Scientist: The target is profilin from Streptomyces: MATLQEYVDKDLVGTNNVRRAAIIRADDGGTLAESDGGLLRDGEGADIIALFRDPSEVRAKGVVVGGEQFAGVKGDEKSICATKGADGIAIARTDRSIIIGFYQEGEAPCDALLTVGNVADSLREDGY

The starting minibinder is: MTKEEAKRKMEELKKRPLEGIDGVRKLMREAKKQGIEKVLKKKLEEYKKNFNKEFKEEVKKLNQ

Here is the predicted structure of the unmutated complex.
């Protein structure tokens, strides 16, 4: 059974579909694992949780990660995509976790979404 | 599973409509469990291409 840090290192960043990644707790937004320290500022995890409660606000509010504003492109109860120029984030949710992947120019939004979604599927199988 | 049953499953998977990104993942997982991932290769590439095209169009609207 893989650890959360192994998911980040191998199944997120290691795929080359995202450059940075984090897994946070779905109930309070605290970081469980991350590729680099300080990916989320205080309150950003909770704001992402709130977006999953009302995904219609994704386009209006966007997503703030690392203090940077990303314009919301798509969102539903299971996934969110946002962009800032050529950079972007893909986010997937499980009952107990939220998986965040950052992608850059040269990486594709669909591949990033599939990558975070595959980890979410694995975490669901593990009880998250 | 007989060869005939395997062929029918491959054709069913190729014809199954994709139901968004979640449906793509479910279909890929099912094909992987059956060892027939390659039958979906073309369908998946077309889905990704269309998804990324629509995504770029939505991004252009955000920059207006």
């Amino acid at each position: 059974m893989a650890t959360l840090q192994e998911y980040v290192d191998k199944d997120l960043v290691g795929t080359n579909n995202v450059r940075r990644a984090a897994i946070i707790r779905a109930d309070d937004g605290g970081t469980l694992a991350e590729s680099d320290g300080g990916l989320l500022r205080d309150g950003e995890g909770a704001d992402i949780i709130a977006l999953f409660r009302d995904p219609s606000e994704v386009r209006a509010k966007g997503v703030v990660v690392g203090g940077e504003q990303f314009a919301g492109v798509k969102g539903d109860e299971k996934s969110i995509c946002a962009t800032k120029g050529a950079d972007g984030i893909a986010i997937a949710r499980t009952d107990r976790s939220i998986i965040i992947g950052f992608y850059q120019e040269g990486e594709a939004p669909c591949d990033a979404l599939l990558t975070v979604g595959n980890v979410a599927d694995s975490l669901r199988e593990d009880g998250y | 599973m007989t060869k005939e049953e395997a062929k029918r499953k491959m054709e069913e998977l190729k014809k199954r409509p994709l139901e968004g990104i979640d449906g793509v993942r479910k279909l890929m997982r099912e094909a992987k469990k059956q060892g027939i991932e390659k039958v979906l290769k073309k369908k998946l590439e077309e889905y990704k291409k269309n998804f990324n095209k629509e995504f770029k169009e939505e991004v252009k609207k955000l920059n207006q």

Colleague: All structures and outcomes here are computed predictions, with no measured affinities behind them.

Scientist: What does R25Y do in the binder's second helix?

Colleague: The predicted effect is positive, so this design becomes the running best. Arginine lay against target L114, G117 and N118, with a hydrogen bond to the G117 backbone and a salt bridge to D121, but sat near the like-charged R124. Tyrosine gives up those bonds and rests on L114, G117 and D121, while binder R29 gains a hydrogen bond to the target's N118 backbone. That bond or reduced repulsion may help.

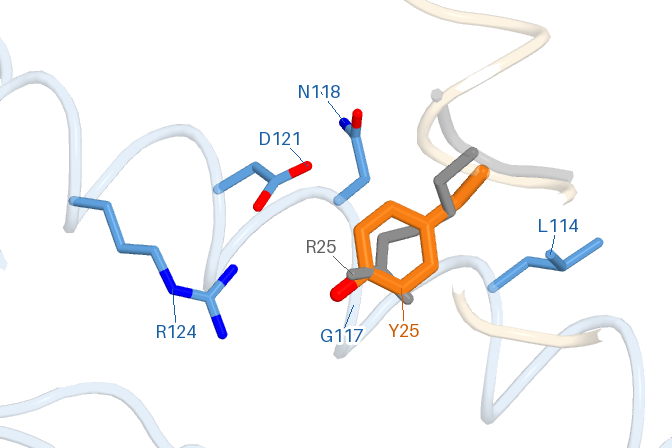
R25Y near target L114, G117, N118, D121 and R124, with the old side chain gray, the new one orange and target residues blue. The close-ups each come from a single predicted structure, whose polar contacts are dashed; the text follows the consensus of the predictions, so the two can differ.

Scientist: And I21V, in the same helix?

Colleague: It is expected to be a much weaker binder. Isoleucine nestles against target L113 and L114, whereas the valine design cannot be placed reliably. Losing one carbon probably leaves that hydrophobic patch underfilled.

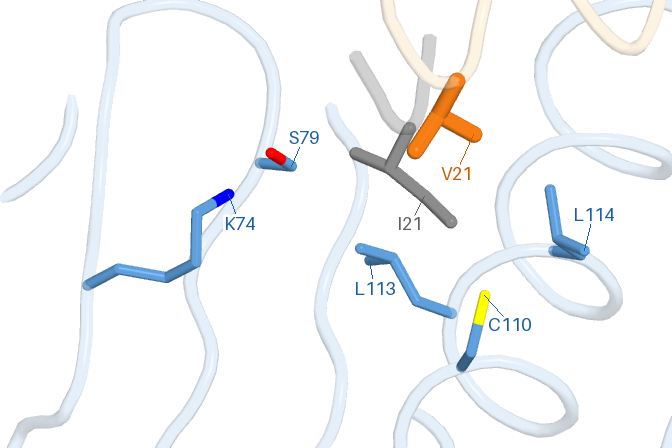
I21V beside target C110, L113 and L114.

Scientist: What about K56H, in the third helix?

Colleague: That is predicted to destabilize the complex severely. The lysine has no lasting target contact, yet with histidine the binder's placement becomes uncertain. The contacts don't explain it.

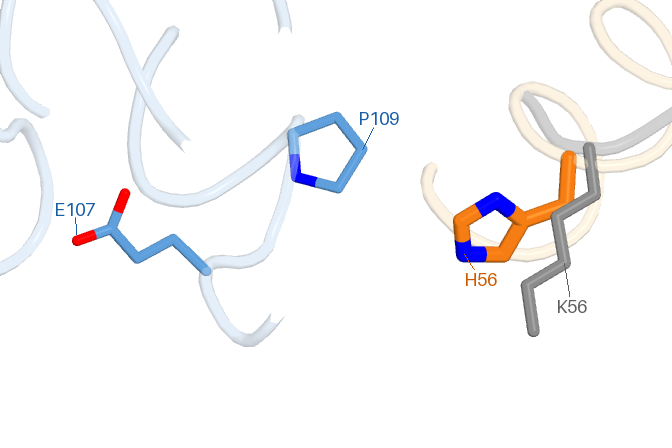
K56H with target E107 and P109.

Scientist: How does K56R compare?

Colleague: The predicted effect is strongly negative against the running best. Arginine only grazes target E107, and binder Y25 loses touch with target D121. Keeping the positive charge is apparently not enough.

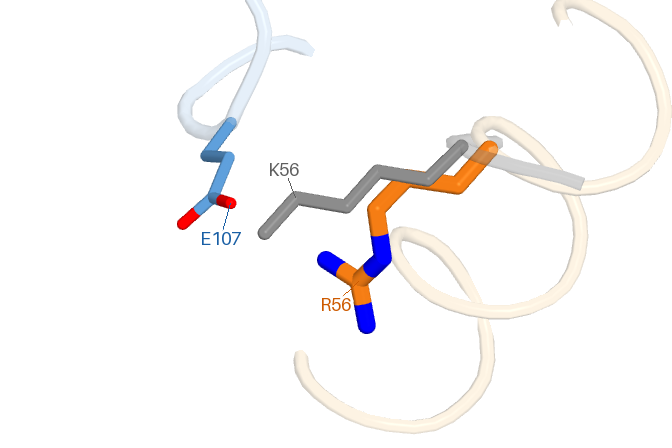
K56R with target E107.

Scientist: What happens with E58D, on that helix too?

Colleague: A weaker binder is expected. Glutamate forms a salt bridge with target R59 and leans on V73, while aspartate scarcely reaches either. The charge is the same, so the shorter reach is the likely cause.

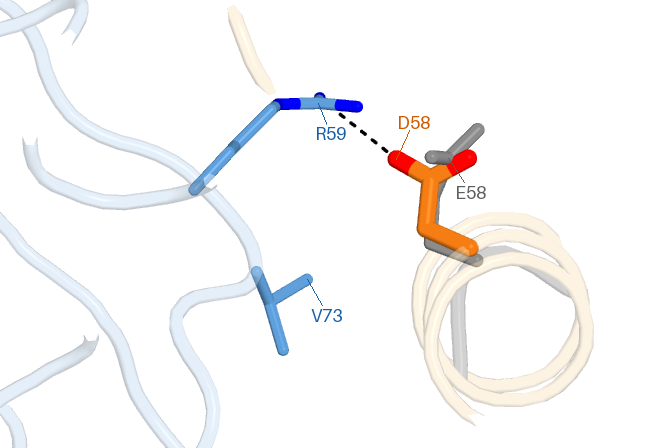
E58D with target R59 and V73.

Scientist: And K48Y, earlier in the third helix?

Colleague: The predicted effect is sharply negative. Lysine lies along target C110 and D111 and pairs with the latter's charge. Tyrosine cannot make that salt bridge, which may be why no dependable binding arrangement emerges.

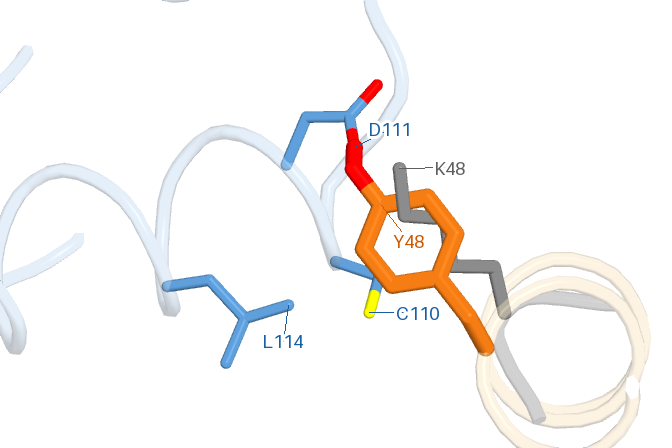
K48Y beside target C110, D111 and L114.

Scientist: Back in the second helix, what of I21A?

Colleague: It is predicted to destabilize the complex greatly, and the binder's position is unresolved. Alanine offers even less than valine to target L113 and L114, so both results suggest this patch needs isoleucine's bulk.

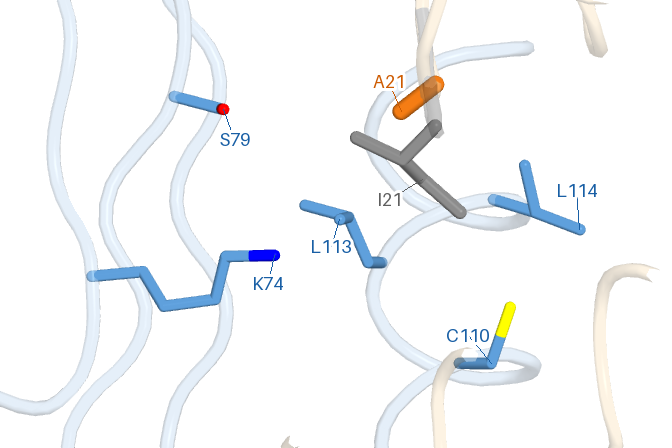
I21A beside target C110, L113 and L114.

Scientist: How does F51V/F55L/L62F fare?

Colleague: This design is expected to be a far weaker binder. In the running best, these third-helix residues form a hydrophobic stripe: F51 covers target P109, C110 and L113, F55 covers V73, C81 and P109, and L62 meets A71 and V73. The variant has no trustworthy placement. Removing the two rings could leave gaps, but no single swap can be blamed.

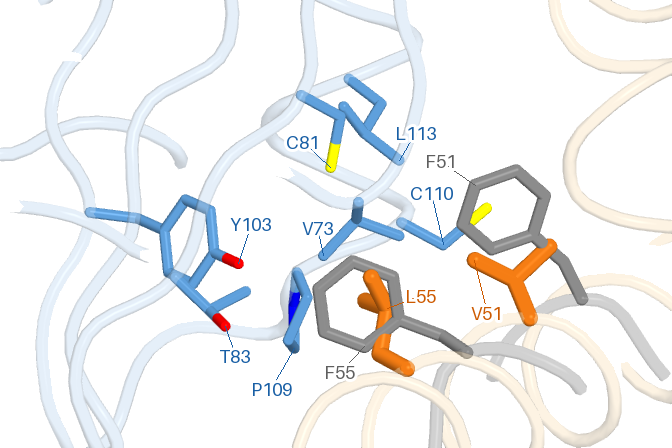
F51V and F55L with target V73, C81, P109, C110 and L113.

Scientist: What about N52D/K56E/L62H, along the same helix?

Colleague: The predicted effect is heavily negative, and how it would dock is unclear. Binder N52 donated a hydrogen bond to the target's C110 backbone, which aspartate's side chain normally cannot do. The design also reverses the charge at 56 and puts a polar ring where leucine met target A71 and V73. Their separate effects are unknown.

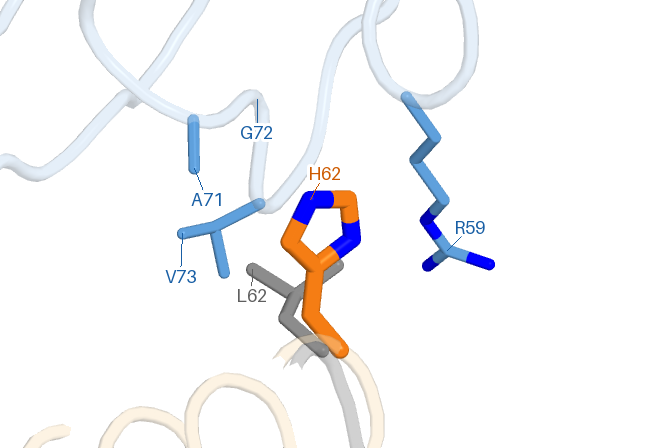
L62H with target R59, A71, G72 and V73.

Scientist: And K33R, in the second helix?

Colleague: It is predicted to stabilize the complex, and joins R25Y in the running best. Both lysine and arginine form a salt bridge with target E125. Arginine's broader charged group may pair more favorably, though the contacts show no difference.

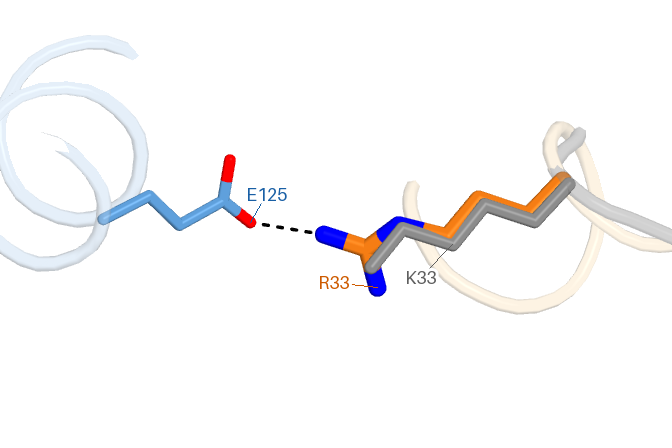
K33R with target E125.

Scientist: What does L62N do, near the binder's C-terminus?

Colleague: The predicted effect is neutral, and the running best keeps leucine. Asparagine trades leucine's contact with target A71 for a hydrogen bond to the G72 backbone, while binder V59 loses contact with target T83. The gain and losses may roughly cancel.

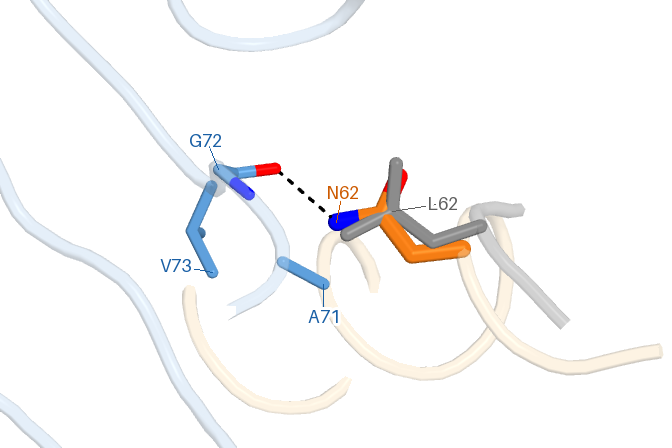
L62N beside target A71, G72 and V73.

Scientist: How about D22Y/K48E/N52S, across the second and third helices?

Colleague: A much weaker binder is expected, with no reliable placement. Binder D22 rested against target K78 near the acidic D76, N52 by now only brushed P109 and C110, and K48 paired with D111. Glutamate at 48 would plausibly repel D111, which fits the K48Y result, but the other swaps may contribute.

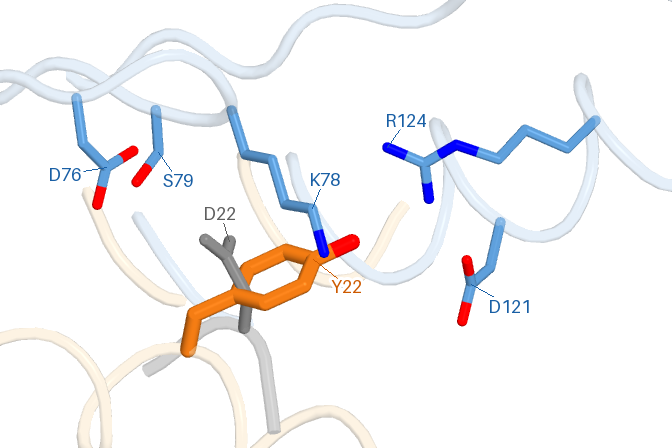
D22Y, with the variant laid onto the earlier design's pose, near target D76, K78 and S79.

Scientist: And N63V, at the end of the third helix?

Colleague: It is predicted to destabilize the complex markedly. The asparagine makes no persistent target contact, yet the valine design has no well-defined docking position. Valine suits helices poorly, but the contacts offer no explanation.

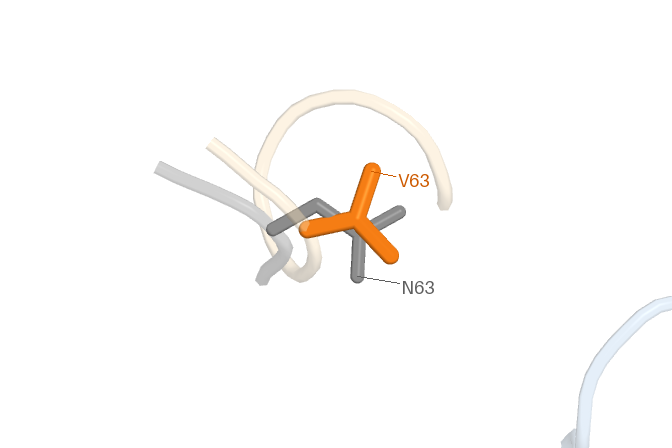
N63V, with no target residue close enough to be drawn.

Scientist: What comes of R29Q, in the second helix?

Colleague: The predicted effect is strongly negative. Arginine hydrogen-bonds to target N118 and S122 and forms salt bridges with D121 and E125. Glutamine manages only a hydrogen bond to D121, and binder R33 also loses its bridge to E125. This acidic patch seems to need a long, positive side chain.

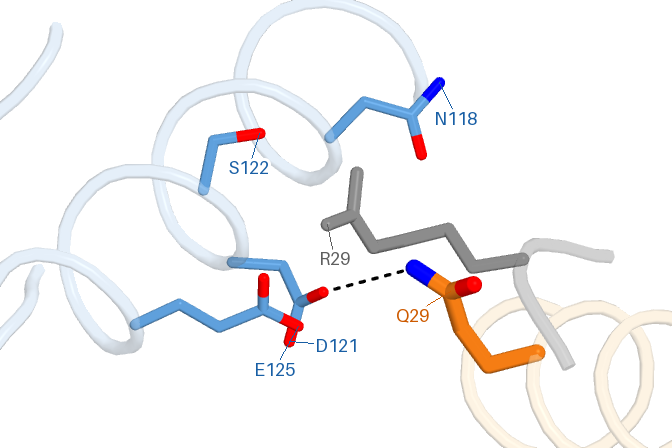
R29Q with target N118, D121, S122 and E125.

Scientist: And K26D, a turn earlier?

Colleague: That design is expected to be a far weaker binder. Lysine paired with target D121, despite the nearby R124. Aspartate pairs with target K78 instead, and binder R29 loses its hydrogen bonds to the target's N118 backbone and S122. The new bridge apparently cannot offset the disruption around D121.

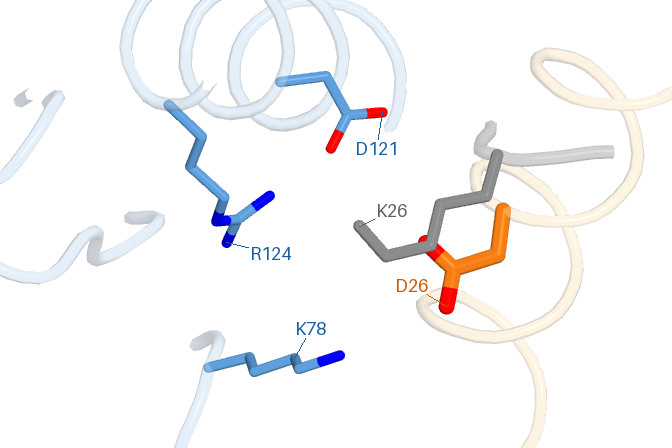
K26D with target K78, D121 and R124.

Scientist: Returning to the third helix, what does K56A do?

Colleague: It is predicted to destabilize the complex substantially. Neither lysine nor alanine holds a target contact, though binder R29 loses its hydrogen bonds to target N118. Every replacement at 56 has fared badly, for no clear local reason.

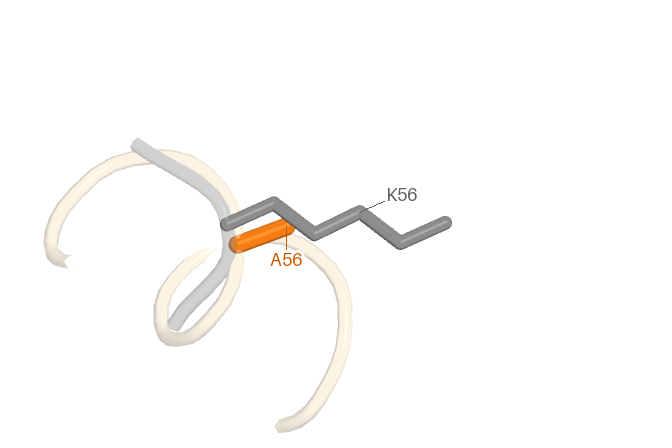
K56A, with no target residue near enough to be shown.

Scientist: What about Y25R/K43G/E58Y?

Colleague: This is expected to be a stronger binder, and it becomes the running best. The restored R25 again lies along target L114, G117 and N118, bonding to the G117 backbone and D121, with R124 still close. Position 43, in the third helix, stays out of contact. Y58 gives up the salt bridge to target R59 but keeps the V73 contact, which may suit its ring. No swap can be credited alone, particularly as tyrosine was favored at 25 earlier.

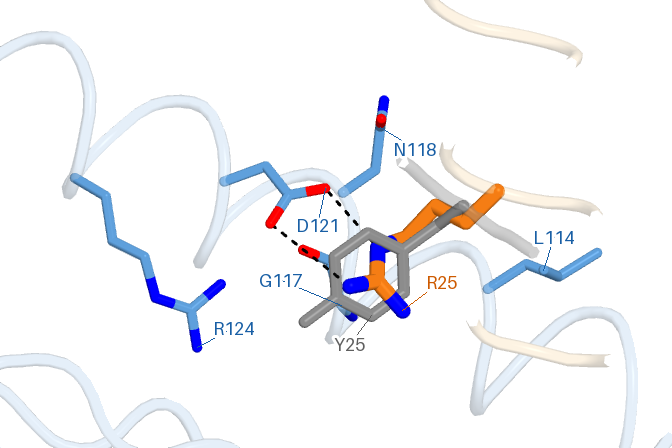
Y25R with target L114, G117, N118, D121 and R124.

Scientist: Which design is best overall?

Colleague: That one, which differs from the start by K33R/K43G/E58Y. It is expected to be a much stronger binder than the starting design, and its interface is modelled with confidence.

Its sequence is: MTKEEAKRKMEELKKRPLEGIDGVRKLMREAKRQGIEKVLKKGLEEYKKNFNKEFKEYVKKLNQ

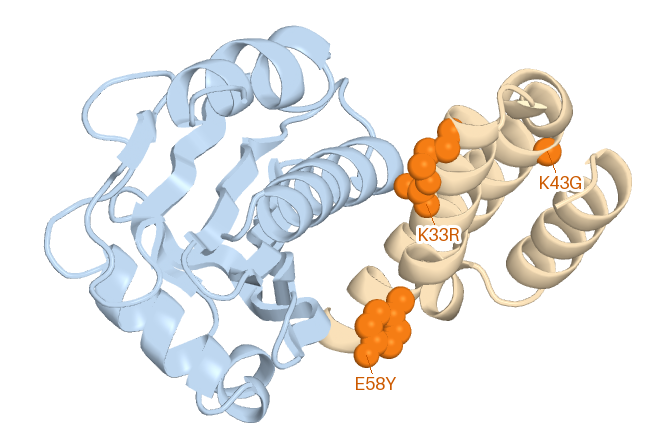
The whole final complex, with the target pale blue, the binder pale orange and the side chains that differ from the start as orange spheres.

Scientist: So what does this target want from a binder?

Colleague: The predictions favor hydrophobic coverage flanked by positive charge. Binder I21 fills the patch at target L113 and L114. Y47, F51 and F55 spread aromatic rings from target C110 and P109 to C81 and V73, although their individual importance is untested. Position 58 appears to need enough length to reach target V73, while 62 accepts leucine or asparagine.

Among polar contacts, they favor binder R29 against target N118, D121, S122 and E125, with K48 facing D111, lysine at 26 and arginine at 33. N52 supplies a hydrogen bond to the target's C110 backbone. Position 25 accommodates arginine or tyrosine, perhaps depending on the other swaps.

They argue against shrinking binder I21, shortening 58 to aspartate, or giving up the positive charge at 26, 29 or 48. They also favor keeping K56 and N63, even though neither holds a steady contact with the target.